# Side-chain changes in a minibinder against a clostridial helix-turn-helix protein

The target was a DNA-binding helix-turn-helix protein from Clostridia, possibly one domain of a larger chain. Its site comprised a largely polar surface in the N-terminal portion and a C-terminal helix rich in aromatic and aliphatic side chains.

Target sequence: MNLLGNRIKLLRKEFNMTQTDLANRLNLTKSNISKYENGIVEPSLDILRSMSDLFEVSVDYLLGRTNIRNHPETFAAHTDEDMSDEAKAELENFKEFLKMKYGK

The starting design was a three-helix minibinder of 83 residues: STEEEVIDYLMRRFRKFARTSSDKMFFRFERIAIRILRQFLKDAGMDKKEAKALISEVRKRGNEVFREEKKKKEKKKKKGGNN

None of these binders was made or assayed, and all structures and outcomes were computed. Each mutant was built on the best design so far and compared with it.

## 1. T2V+V6T

The predicted interaction between the target and the T2V+V6T mutant was essentially unaffected. In binder helix 1, valine at position 2 lay against target K101 and Y102, as threonine had. The more polar T6 kept target F97 but exchanged L98 and Y102 for F94, apparently an even trade. Neither mutation was kept.

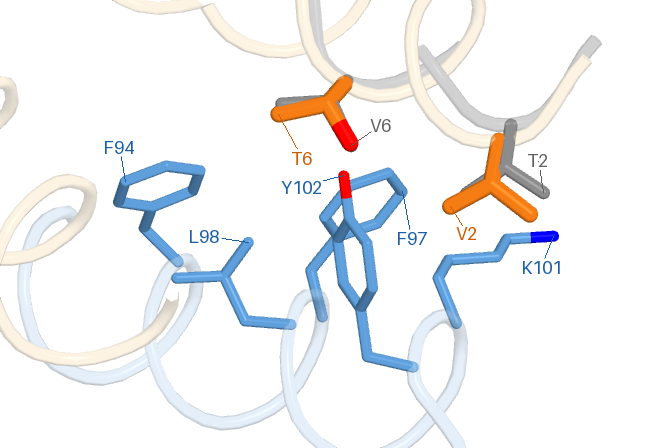
V6T and T2V beside target F94, F97, L98, K101 and Y102, with old side chains gray, new ones orange and target residues blue. In every panel, a dashed line is a polar contact in that particular model; the text follows the consensus of the predictions, so the two can differ.

## 2. T2D+N63Y

T2D+N63Y in the binder was predicted to weaken binding. In helix 3, N63 had hydrogen-bonded to target R25 and the backbone of F15 and N16, whereas tyrosine found no lasting partner. Binder D2 formed a salt bridge with target K101 but left Y102. The lost hydrogen bonds seemed the likelier cost, and the pair was discarded.

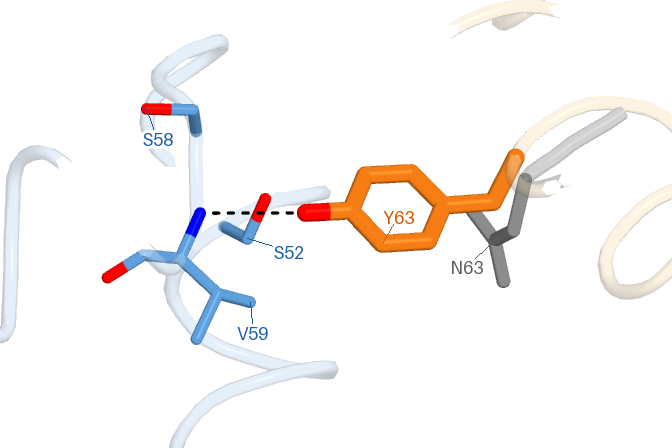
N63Y, with the old binder overlaid on the new pose and target S52, S58 and V59 drawn.

## 3. T2D+V6L

According to the model, T2D+V6L likely had little effect on predicted binding. Binder D2 added a salt bridge to target K101 and a backbone hydrogen bond to Y102. L6 lay against target F94 and F97, giving up L98 and Y102. Polar gains may have offset the lost packing, and the starting design remained in place.

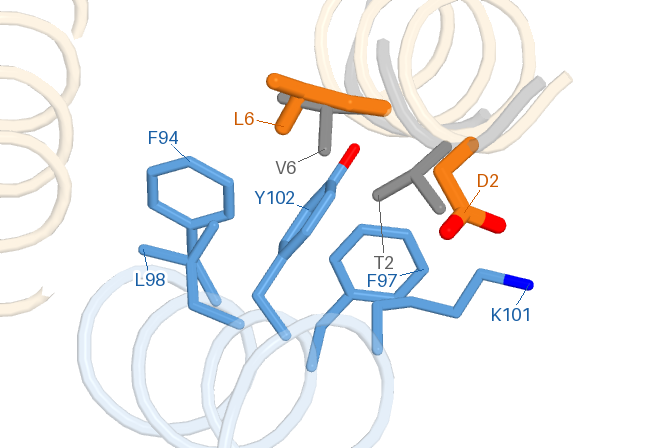
V6L and T2D with target F94, F97, L98, K101 and Y102.

## 4. R38N+R59L

In simulations of the complex, R38N+R59L was predicted to bind less favorably than the best design so far. Position 38, in helix 2, had no stable contact before or after. In helix 3, L59 moved from target F15 to M17 and made a backbone hydrogen bond to R25. Binder N63 lost its bonds to target N16 and R25, and binder R67 its salt bridge to D21, suggesting a disturbed polar network. The pair was dropped.

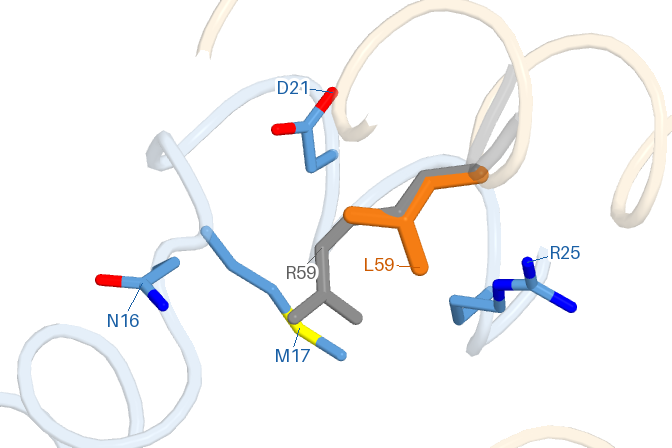
R59L near target N16, M17, D21 and R25, with the old binder overlaid on the new pose.

## 5. K60L+N63T

The modelled interaction suffered with K60L+N63T. Binder K60 had rested against target N16, which leucine only grazed. T63 still hydrogen-bonded to target R25 but no longer to the backbone of F15 and N16, probably because threonine is shorter and lacks the amide. Neither mutation was retained.

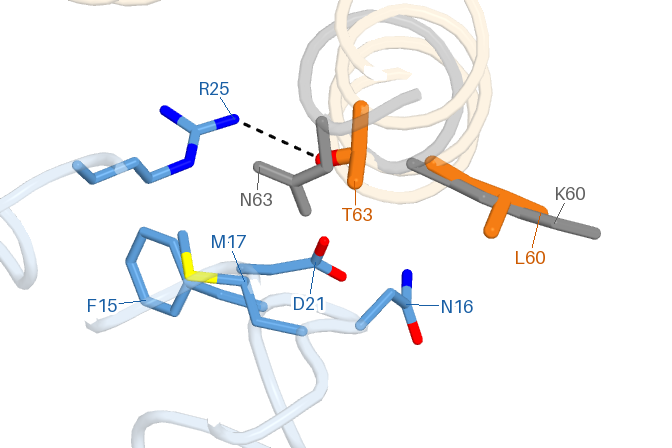
N63T and K60L with target F15, N16, M17, D21 and R25.

## 6. F27Y+R59P

Introducing F27Y+R59P weakened predicted binding. The ring at binder position 27, in helix 2, shifted from target R25 to L54. P59 only brushed target F15, against which arginine had packed, and binder S56 and N63 lost hydrogen bonds to target N16. Proline lacks a backbone NH and may have distorted helix 3. The mutant was set aside.

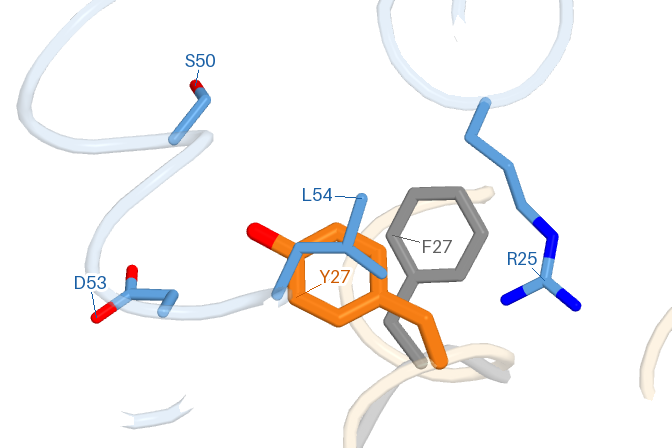
F27Y among target R25, S50, D53 and L54.

## 7. F27N+A33S+K60R

The model predicted that F27N+A33S+K60R likely enhanced binding. Where phenylalanine had leaned on target R25, binder N27 hydrogen-bonded to it and also touched L54. S33 only skimmed target L91 and F94, whereas alanine had packed against F94, and R60 kept lysine's contact with target N16. An amide partner for R25 was a plausible source of the gain, although no mutation was isolated. All three were carried forward.

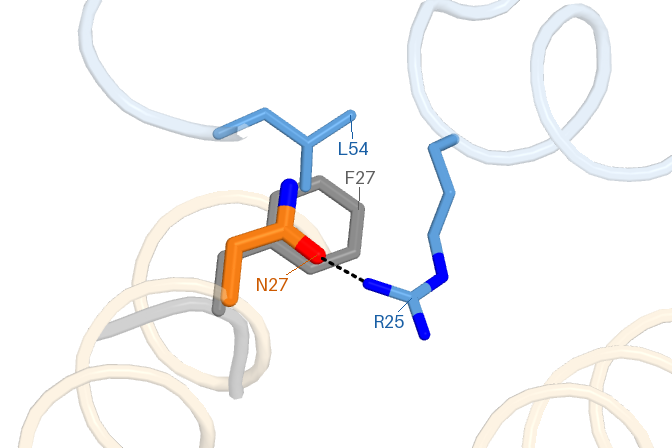
F27N beside target R25 and L54.

## 8. L10P+R59K

The simulated L10P+R59K mutant was expected to bind less favorably than the best design so far. K59 kept target F15, added N16 and hydrogen-bonded to the E14 backbone. P10 still touched target F94, as leucine had, but binder V6 lost F94 and F97, consistent with proline disturbing helix 1. The pair was not kept.

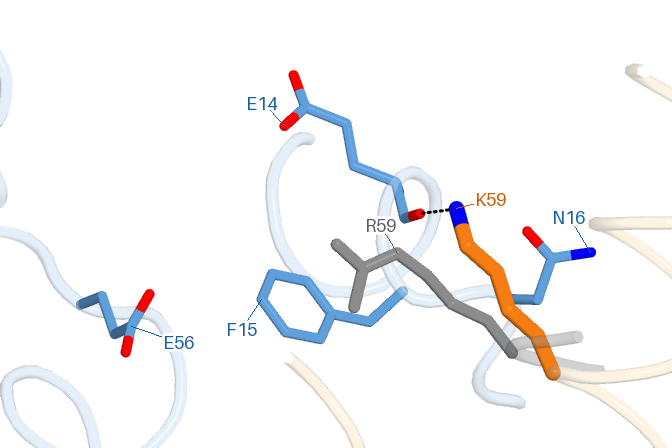
R59K with target E14, F15, N16 and E56.

## 9. I32T+V65I

The computed interaction was about the same with I32T+V65I. In helix 2, the smaller T32 retained target L91 but lost T79, while neighboring binder R31 gained salt bridges to target D53 and E56, perhaps in compensation. Position 65, in helix 3, made no persistent contact in either form. Both mutations were left behind.

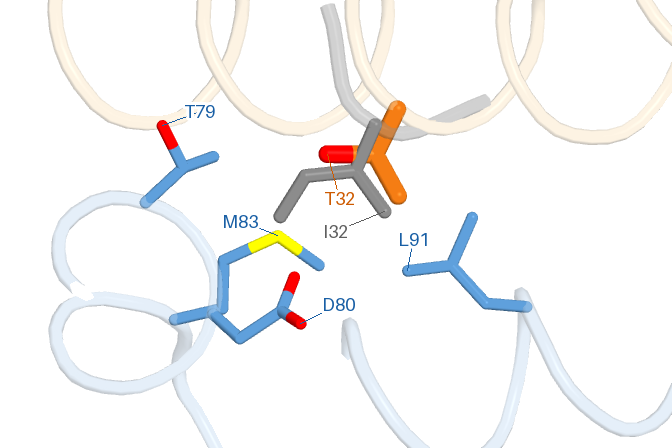
I32T near target T79, D80, M83 and L91.

## 10. F29I+N63Q

F29I+N63Q in the binder was predicted to weaken binding. In helix 2, F29 had spanned target M83, A87, E90 and L91, whereas isoleucine reached only A87. The longer Q63 hydrogen-bonded to target D21 and R25 but abandoned the F15 and N16 backbone. Either loss could have been responsible, and the mutant was discarded.

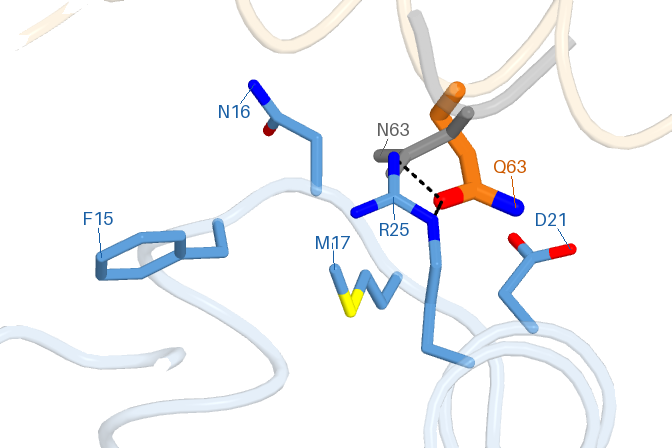
N63Q with target F15, N16, M17, D21 and R25.

## 11. F17I+E30Q

As modelled, F17I+E30Q likely diminished binding. In helix 1, F17 had covered target E86, A87 and E90, none of which isoleucine held. In helix 2, Q30 replaced a salt bridge to target R25 with a hydrogen bond. Both the missing ring and the missing charge may have mattered, and neither change was adopted.

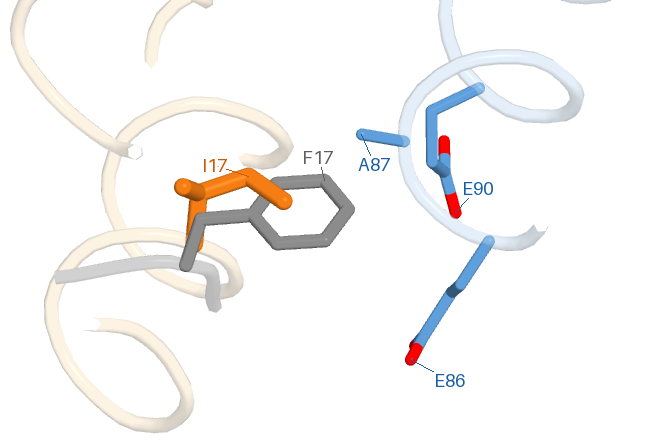
F17I beside target E86, A87 and E90.

## 12. R28K+R67N

In simulations, R28K+R67N was predicted to bind about as favorably as the best design so far. In helix 2, K28 kept target M83 and turned arginine's packing against D82 into a salt bridge. In helix 3, N67 traded a salt bridge to target D21 for hydrogen bonds to D21 and N24. The exchanges appeared to balance and were not kept.

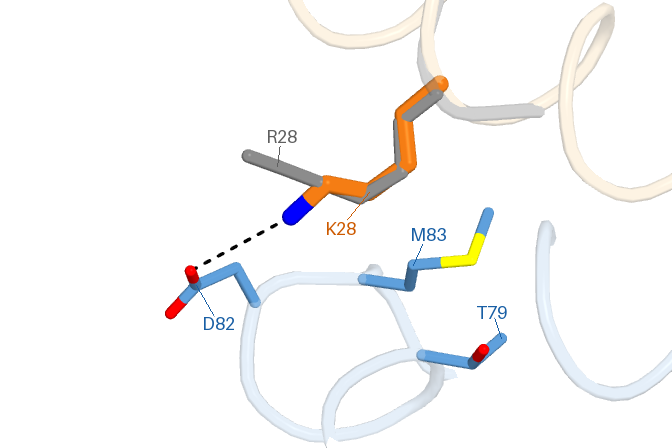
R28K with target T79, D82 and M83.

## 13. L10M+R59E+R60M

The predicted interaction was largely unaffected by L10M+R59E+R60M. Binder M10 preserved the hydrophobic contact with target F94, while M60 scarcely reached N16, its predecessor's partner. Despite the reversed charge, E59 stayed against target F15 and hydrogen-bonded to N16, suggesting that position 59 did not require a cation. The mutant was not carried forward.

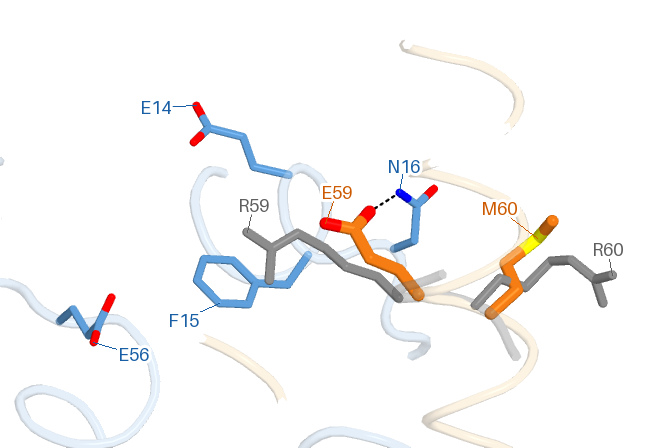
R59E and R60M near target E14, F15, N16 and E56.

## 14. K24D+R67D

K24D+R67D in the binder strengthened predicted binding. Binder position 24, in helix 2, had no stable contact as either residue. D67 gave up the salt bridge to target D21, packed against D21 and N24, and hydrogen-bonded to N24. This placed two negative charges close together, so the contacts did not readily explain the gain. Both mutations were carried forward.

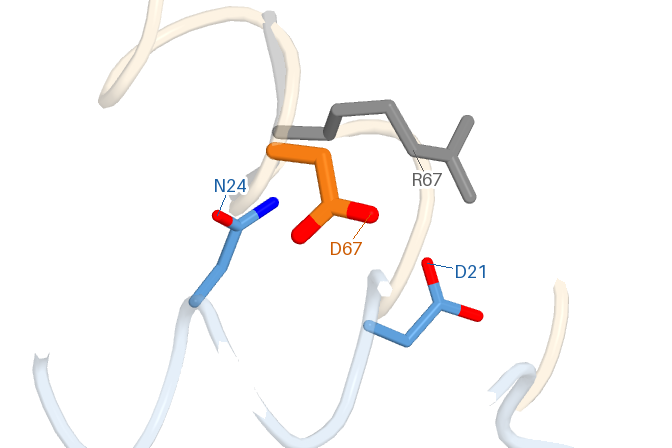
R67D beside target D21 and N24.

## 15. E3N+E5M

The model predicted that E3N+E5M likely left binding unchanged. In helix 1, N3 hydrogen-bonded to target Y102, which glutamate had hardly reached. M5 stayed against target K101 but could not maintain the salt bridge. One polar contact may have substituted for the other, and the pair was not retained.

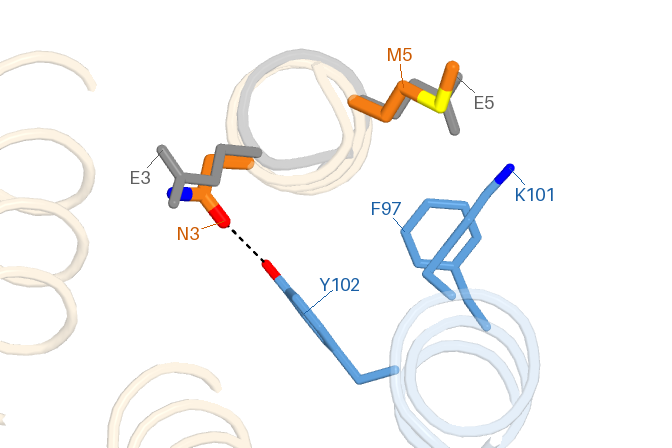
E5M and E3N with target F97, K101 and Y102.

## 16. D23T+F66V

In the simulated complex, D23T+F66V was predicted to bind more favorably than the best design so far. In helix 2, D23 had only grazed target N24 and N27, whereas threonine packed against target R25 and hydrogen-bonded to target N27. In helix 3, the smaller V66 kept target R25 but released N24. The binder's own N27 gained packing and a hydrogen bond to the backbone of target R25. A closer fit around that arginine may have explained the gain, and both mutations were kept.

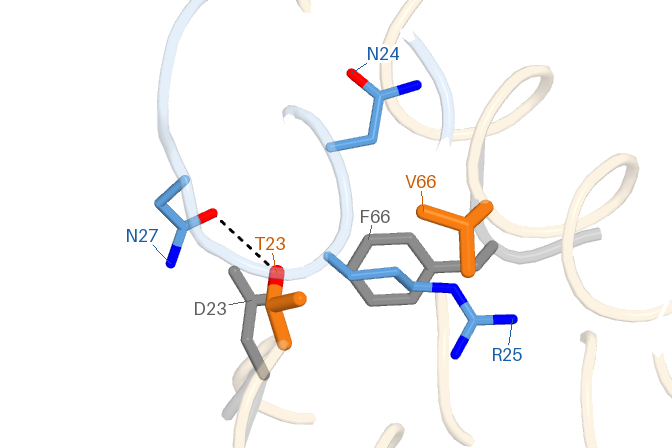
F66V and D23T around target N24, R25 and N27.

## 17. R35Y+M46V

The modelled interaction changed little with R35Y+M46V. In helix 2, Y35 exchanged a salt bridge to target E56 for packing against E73 and A76, apparently of similar worth. In the following loop, valine touched target Y102 as methionine had. Neither mutation was adopted.

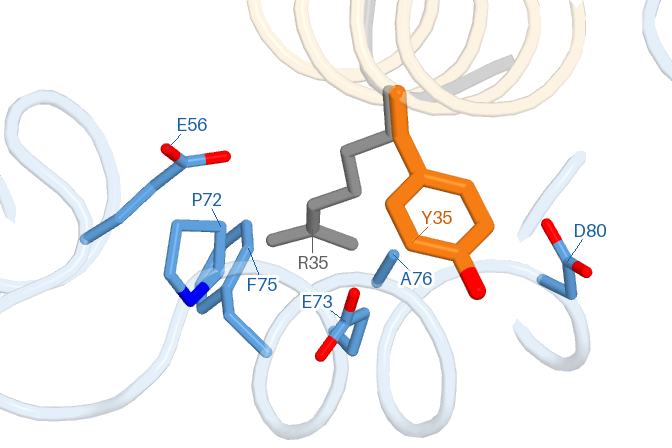
R35Y among target E56, P72, E73, F75, A76 and D80.

## 18. F17H+I32L+F40Y

F17H+I32L+F40Y was predicted to leave binding much as it was. Binder H17 lost target A87 but stayed against E90 and hydrogen-bonded to it. In helix 2, L32 added target T79 to M83 and L91, and Y40 retained K95, L98 and K99. Similar side-chain shapes probably preserved the fit, and the mutations were not kept.

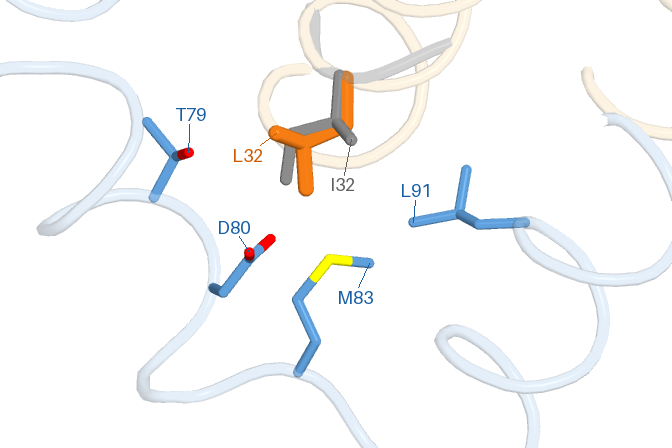
I32L with target T79, D80, M83 and L91.

## The final design and the preferences of the target

The best design overall was mutant 16, which carried D23T+K24D+F27N+A33S+K60R+F66V+R67D and was predicted to bind far better than the starting design, with a confidently modelled interface.

Final sequence: STEEEVIDYLMRRFRKFARTSSTDMFNRFERISIRILRQFLKDAGMDKKEAKALISEVRRRGNEVVDEEKKKKEKKKKKGGNN

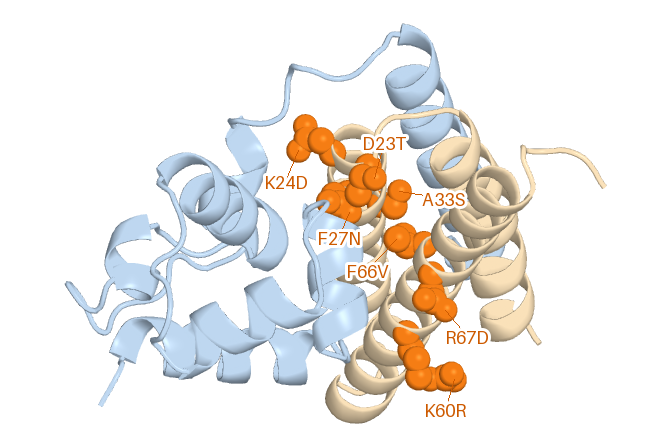
The whole final complex, with the target pale blue, the binder pale orange and side chains that differ from the start shown as orange spheres.

Along the target's C-terminal helix, the predictions favored keeping a hydrophobic face. Binder V6, Y9, L10, I32, I36, L37 and F40 together covered target L91, F94, F97, L98 and Y102, while binder E5, R13 and K16 paired with target K101, E90 and E86. Mutants with modest changes at binder positions 6, 10, 32 and 40 were tolerated. Rings appeared preferable at positions 17 and 29, where isoleucine lost packing, although each was changed alongside other residues.

On the polar surface, the predictions favored surrounding target R25 with compact or polar partners: binder T23, N27, E30, N63 and V66. Asparagine seemed especially suited to position 63, since every replacement lost the bonds to the target's F15 and N16 backbone and belonged to a mutant with weaker predicted binding. Positive charge appeared dispensable at binder positions 59, 60 and 67. Because mutations always came in groups, these preferences remained inferences, but the predictions argued against replacing N63, removing the rings at 17 and 29, neutralizing E30, or placing proline within the contacting helices.